How does a binder grip a surface that is part helix, part strand, and both oily and charged? That is the problem at this site on HypA, a hydrogenase maturation factor. Its nonpolar side chains offer packing, but charged groups and backbone lie among them, and these pay a price if they lose water without gaining a partner.

Target sequence: MHELSIAMSIIDVAQEEAAQRGVQVTAVHIKVGALSGVVADALRGSFEMACCDTPLAGSKLVIEEVPAMIQCPKCGVPKPVSSIQWFCCAECGSPGHEITQGKELQVTALEVAE

Starting nanobody: QVQLQESGGGLVQPGGSLRLSCAASGFFFQLAGMSWVRQAPEKGLEWVSTINANGDTTYYKDSVKGRFTVSRDNAKNTLYLQMNSLKPEDAAQYYCARERLKIVGRYDSGYSLRGQGTQVTVSS

The predicted pose of the binder on its target:
């Protein structure tokens, strides 16, 4: 249910931008972080369903999945996690407490018909 | 229907501080990047600051870095701008704006302003 509500919101954002510019949307681009709580495949299915009976019917949802990263205290810079269950630096194994990336959920771009 | 309501402006002395607020409605605020822009008399719109949708990445015009802080509270659908060490050149009408979505293959710039803005005046 969470993904359907998000899909409906994505459609609203895209439709308003399209109306302002006078264009027909063919795809909507979004970022989805590994830690966003959103399952990309479920969101894609919900988007397809929610587009029915809207001007966006048949539009694609293009998803950029963003990996989780932490501020590694030992390395001193952001590093990928070894798993999202443990939040340890994939390079040195140190546990991190500060998430620097992976919570993204944002509409970023539209593709439009010529 | 997107609505944006700016508030928190006022008259301050140089070196003073103000905190601007922008209440958002009519869209899923959590999905959108947000910006502050300003317009002084006889000048066009000037970009001030941008914050991404989840609030962890911020950008500032060079002349305001270290003095201004943009933040957001997605639970309250509100965008903030903390302005410290205000200078006469910061005096302007301040607006918040939802970041325009890029159209693939086109270069568009500019902002669709929806609110009335809030006036910041800095007087000696």
């Amino acid at each position: 249910m969470h993904e359907l509500s998000i899909a409906m919101s994505i459609i609203d954002v895209a439709q308003e931008e399209a109306a302002q510019r006078g264009v027909q949307v063919t795809a909507v681009h979004i970022k989805v972080g590994a830690l966003s709580g959103v399952v990309a495949d479920a969101l894609r299915g919900s988007f397809e369903m929610a587009c029915c009976d809207t001007p966006l019917a048949g539009s694609k949802l293009v998803i950029e999945e963003v990996p989780a990263m932490i501020q590694c205290p030992k390395c001193g810079v952001p590093k990928p996690v070894s798993s999202i269950q443990w939040f340890c630096c994939a390079e040195c194994g140190s546990p991190g407490h500060e998430i620097t990336q992976g919570k993204e959920l944002q509409v970023t771009a539209l593709e439009v018909a010529e | 229907q997107v609505q944006l309501q700016e508030s928190g402006g006022g008259l301050v002395q140089p070196g003073g501080s103000l905190r601007l607020s922008c209440a958002a409605s009519g869209f899923f605020f959590q999905l959108a990047g947000m910006s502050w822009v300003r317009q002084a008399p006889e000048k066009g719109l000037e970009w001030v600051s941008t914050i991404n949708a989840n609030g962890d990445t911020t950008y500032y015009k060079d002349s305001v870095k270290g003095r201004f802080t943009v933040s957001r509270d997605n639970a309250k659908n509100t965008l903030y701008l903390q302005m410290n060490s205000l200078k006469p050149e910061d005096a302007a009408q301040y607006y918040c704006a939802r970041e325009r979505l890029k159209i693939v293959g086109r270069y568009d710039s500019g902002y669709s302003l929806r609110g009335q803005g809030t006036q910041v005046t800095v007087s000696s």

Numbering runs sequentially along each chain, not by an antibody scheme. All structures and outcomes are computed rather than measured, with each effect judged by comparing predicted interfaces.

At the start, the nanobody's CDR1 loop lies against the target's helix and neighboring strand, CDR2 meets target Q106, and CDR3 follows the strand past target T108 and L110. Binder R98 and R114 form salt bridges with target E16, as binder R100 does with target E17. Each design is made from, and compared with, the best so far, called the working design.

## Design 1: F28K/V104T

What happens when F28K in CDR1 and V104T in CDR3 make two nonpolar side chains polar?

Result: Predicted binding is weaker. F28 had rested on target S9, while V104 touched target E111 and shared a backbone hydrogen bond with target L110. The new complex cannot be placed reliably, so the cause is unclear.

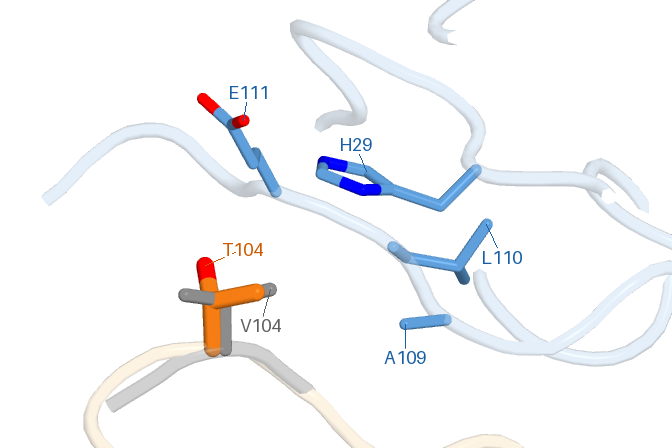
V104T beside target L110 and E111, with the old side chain gray, the new one orange and target residues blue. Here and below, any dashes link polar atoms that lie close in one sampled model; the discussion ignores those that don't recur across predictions.

## Design 2: Q30I/R106Y

Do less polar side chains suit the rim, with Q30I in CDR1 and R106Y in CDR3?

Result: The design ranks lower. Q30 had only grazed target L105, and R106 target V23, V112 and A113. Such faint contacts do not explain the loss, and the new arrangement is uncertain.

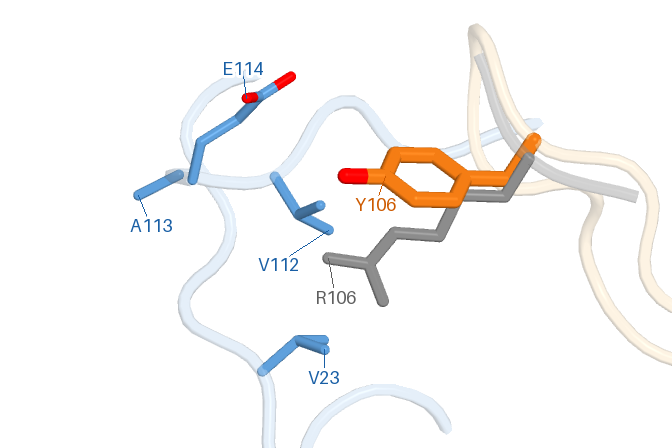
R106Y near target V23, V112 and A113.

## Design 3: L101F/D108L

How does a more hydrophobic CDR3 fare, with L101F/D108L?

Result: It is expected to be a much weaker binder. L101 had nestled among target E17, V107, T108 and L110, and D108 had formed a salt bridge with target R21. Crowding or the lost charge could matter, but no dependable structure emerges to tell them apart.

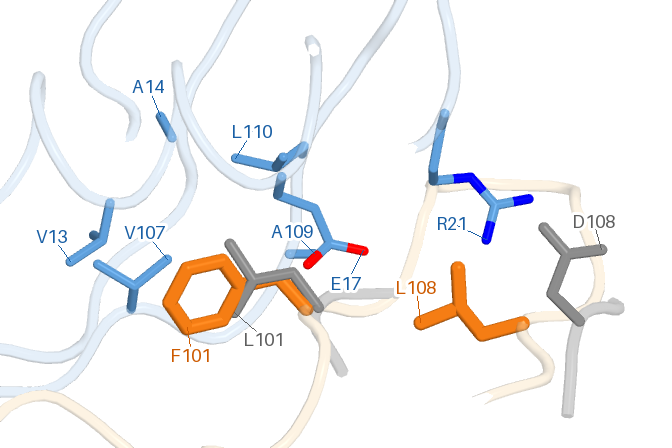
L101F/D108L with target E17, R21, V107 and L110.

## Design 4: K102L/I103H

What if K102L/I103H reverses the order of a polar and a nonpolar residue in CDR3?

Result: The pair is computed to be strongly unfavorable. The K102 backbone had hydrogen-bonded to target T108 and L110, while I103 lay against target R21, V23 and V112. Histidine may suit that largely nonpolar patch poorly, though the changes are not separated and the new geometry is doubtful.

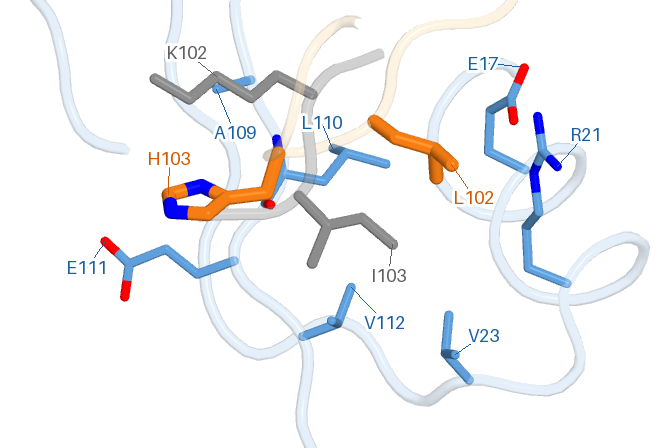
K102L/I103H with target R21, V23, L110 and V112.

## Design 5: K102Q/V104A

What do shorter side chains, K102Q/V104A, do along the target strand?

Result: The nanobody is predicted to bind far worse. Both original residues paired with the target backbone. Glutamine and alanine can make the same bonds, so loop shape or packing may be involved, but the modelled complex is too uncertain to say.

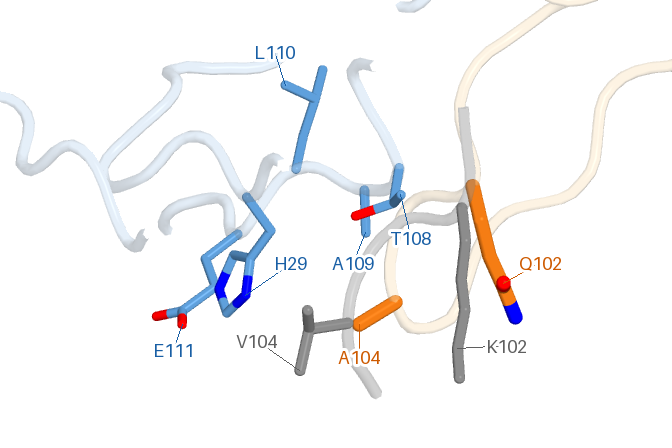
K102Q/V104A along target T108, A109, L110 and E111.

## Design 6: T57S/D108S

What follows from two serines, T57S in CDR2 and D108S in CDR3?

Result: Predicted binding is about the same, and the starting nanobody remains the working design. Binder position 57 has no lasting target contact either way. S108 merely brushes target R21, where D108 made a salt bridge, suggesting that this bridge contributes little.

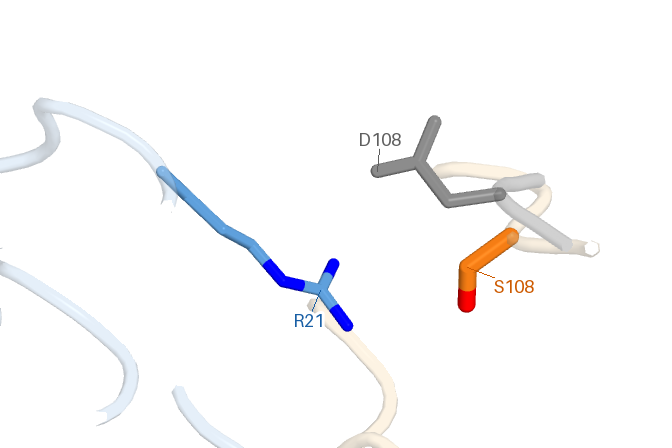
D108S beside target R21.

## Design 7: A32L

How does CDR1 respond to the larger side chain of A32L?

Result: Predicted binding is stronger, and A32L joins the working design. Alanine made no consistent contact, whereas leucine reaches target V13 on the helix. Binder R100 also settles against target R21. The gain plausibly comes from covering nonpolar surface beyond alanine's reach.

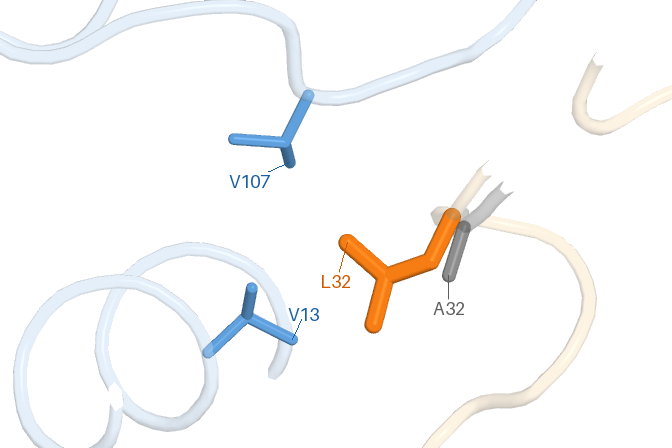
A32L with target V13 and V107.

## Design 8: F28R/Y107P

What comes of replacing two aromatic rings, through F28R in CDR1 and Y107P in CDR3?

Result: The design ranks higher, and both changes are carried forward. F28 lay on target S9; R28 also covers target D12 and V13 and forms a salt bridge with that aspartate. Arginine's long stem and charged tip seem suited to this mixed surface. Binder position 107 has no steady contact before or after, but proline may reshape the loop, so credit cannot be assigned. Target R21 loses its packing with binder R100 and its bridge with binder D108.

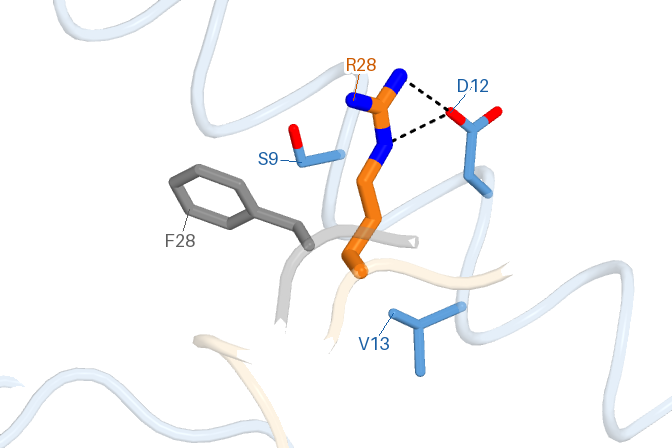
F28R with target S9, D12 and V13.

## Design 9: N54Y/R106L

Where does N54Y in CDR2, together with R106L in CDR3, leave the nanobody?

Result: It ranks about level, so the working design stands. N54 had hydrogen-bonded to the backbone of target K103, and tyrosine leans on that residue instead, perhaps an even trade. L106 gives up contacts that were already marginal.

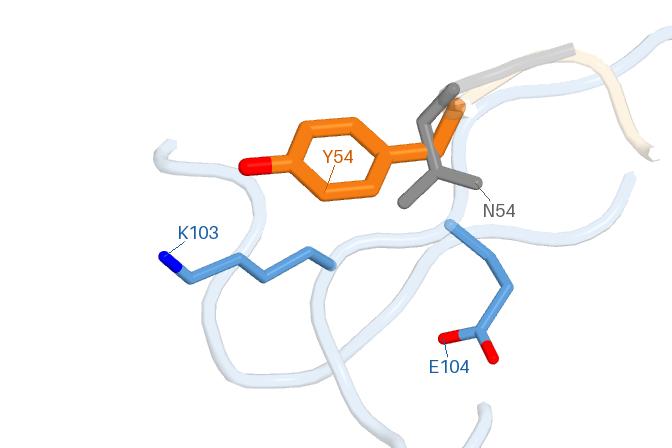
N54Y near target K103 and E104.

## Design 10: L101F

What does L101F do by itself?

Result: This change is computed to be highly unfavorable. Phenylalanine keeps leucine's contacts with target E17, V107 and L110 and the backbone hydrogen bond to target R21, but exchanges target T108 for V13. Binder L31 loses its packing against target V107, and new contacts from binder I103 and S112 do not compensate. The ring probably fits poorly between helix and strand, which could also account for design 3.

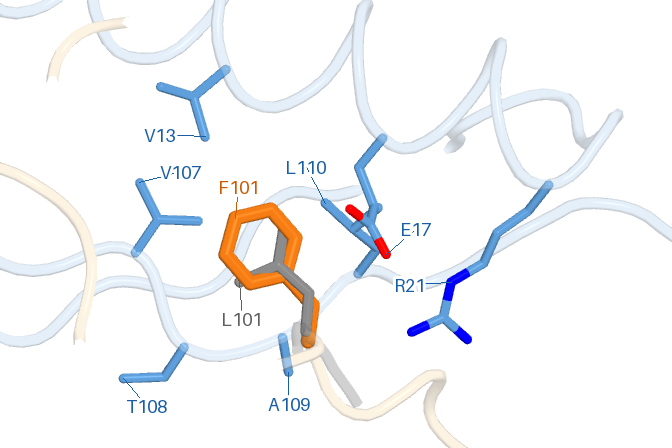
L101F among target V13, E17, V107 and L110.

## Design 11: R28V/L31Q

Suppose R28V/L31Q makes one CDR1 position nonpolar and another polar: what then?

Result: Predicted binding is much weaker. V28 retains only target S9, losing the bridge to target D12. L31 had packed against target S9, I10, V13, L105 and V107, with a backbone hydrogen bond to the last; glutamine only skims them. Binder K102 also loses its bond to target T108. A polar amide in this oily patch is a likely cause, though both changes may contribute.

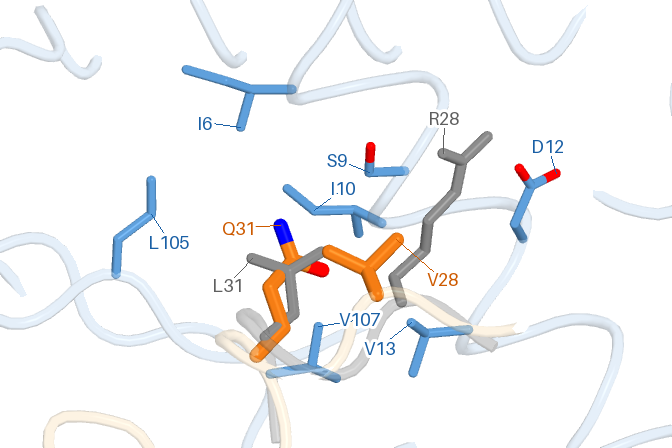
R28V/L31Q with target S9, I10, D12, V13, L105 and V107.

## Design 12: N54W/K102V

How do tryptophan in CDR2 and valine in CDR3 fare, as N54W/K102V?

Result: The design is predicted to bind worse. W54 replaces a hydrogen bond to target K103 with packing, while V102 keeps lysine's backbone bonds and its contact with target A109. Binder R98 loses a salt bridge to target E17 as binder D108 regains one to target R21. These exchanges offer no clear explanation.

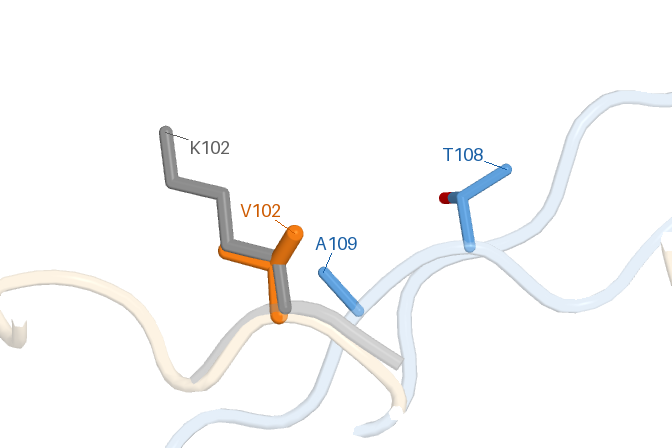
K102V beside target T108 and A109.

## Design 13: L32F

What happens when binder position 32 grows again, with L32F?

Result: A weaker binder is expected. Phenylalanine keeps target V13 and adds target V107, but its neighbors shift. Binder R28 trades its bridge to target D12 and its contact with target V13 for a hydrogen bond to target S5, and binder L31 leaves target S9. Alanine thus appears too small here, and phenylalanine too bulky.

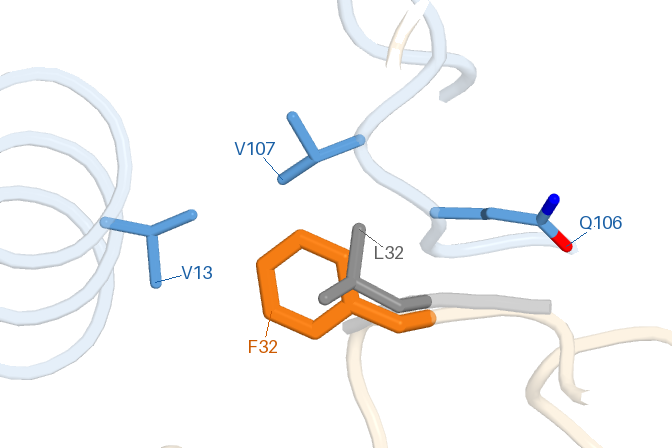
L32F with target V13, Q106 and V107.

## Design 14: R28W/V104T

What is the effect of R28W/V104T, a large ring in CDR1 and a hydroxyl in CDR3?

Result: The pair ranks lower. Despite its size, tryptophan holds only target S9, giving up target D12 and V13. T104 keeps the backbone bond to target L110 but loses target E111, and binder L31 slips off target V13. Either change could be responsible.

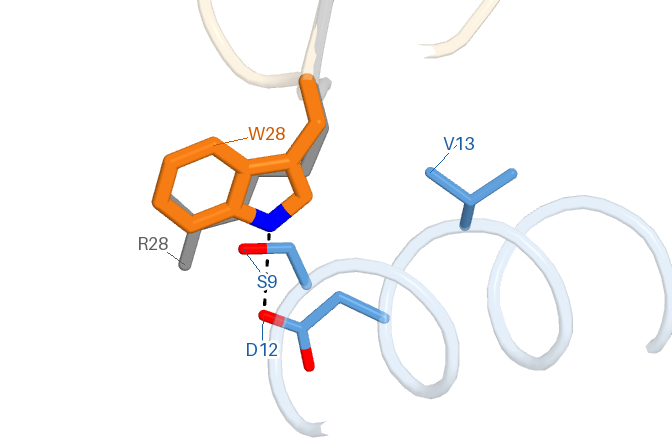
R28W near target S9, D12 and V13.

## Design 15: A53L/R100Q

What if A53L adds bulk to CDR2 while R100Q removes a charge from CDR3?

Result: The nanobody is expected to be a far weaker binder. L53 touches target L105 and Q106 but lacks alanine's backbone hydrogen bond to the latter. Q100 rests on target R21, which arginine scarcely reached. Binder L31 loses both packing and backbone bonding to target V107, and binder R28 loses its salt bridge. Leucine may push the loops off the strand, although R100Q could share the blame.

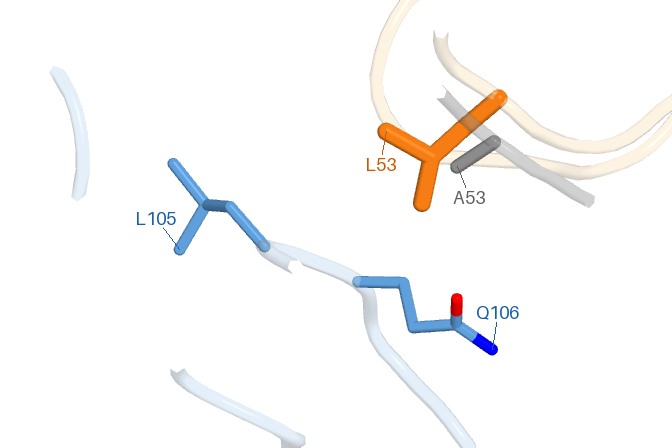
A53L beside target L105 and Q106.

## Design 16: A53G/V104P

How does the interface respond to flexible glycine in CDR2 and rigid proline in CDR3, A53G/V104P?

Result: The pair is computed to be favorable and enters the working design. G53 keeps the backbone hydrogen bond to target Q106 but sheds alanine's packing. P104 gives up valine's contact with target E111 and, as expected without an amide hydrogen, the bond to target L110.

In CDR1, binder R28 moves from target D12 and V13 toward S5 and I6, binder Q30 gains target L105, and binder L31 loses target V13. The local contacts do not explain the gain; a better-seated loop is one possibility.

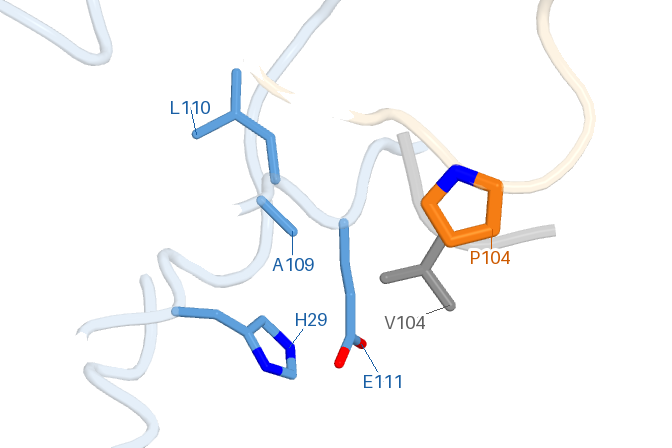
V104P with target A109, L110 and E111.

## The resulting nanobody

Design 16 is the best overall. It carries F28R/A32L/A53G/V104P/Y107P, ranks far higher than the start, and has a confidently predicted interface.

Final sequence: QVQLQESGGGLVQPGGSLRLSCAASGFRFQLLGMSWVRQAPEKGLEWVSTINGNGDTTYYKDSVKGRFTVSRDNAKNTLYLQMNSLKPEDAAQYYCARERLKIPGRPDSGYSLRGQGTQVTVSS

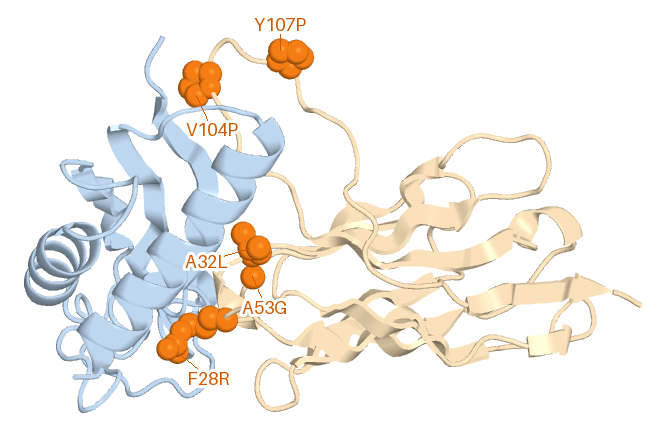
The whole final complex, with the target pale blue, the binder pale orange and side chains that differ from the start as orange spheres.

## What does this target want?

The predictions favor a core of medium-sized aliphatic side chains: binder L31 against target I10, L105 and V107, binder L32 on target V13, and binder L101 between helix and strand. Single changes support leucine at binder positions 32 and 101. The case for L31, and for binder I103 against target V112, rests on contacts and paired changes.

They also favor backbone hydrogen bonds along the strand, from binder L31 to target V107, binder K102 to target T108 and L110, and a small residue at binder position 53 to target Q106. Around this core, binder R98, R100 and R114 meet target E16 and E17, and binder R28 hydrogen-bonds to target S5 and S9. The prolines at binder positions 104 and 107 are accommodated, though neither is tested alone. The salt bridges to target D12 and R21 appear dispensable.

The predictions disfavor phenylalanine at binder positions 32 and 101 and, less certainly, polar residues at 31 and 103 or bulk at 53. On this surface, they reward a side chain that fills the available space while leaving binder L31 and K102 seated on the strand.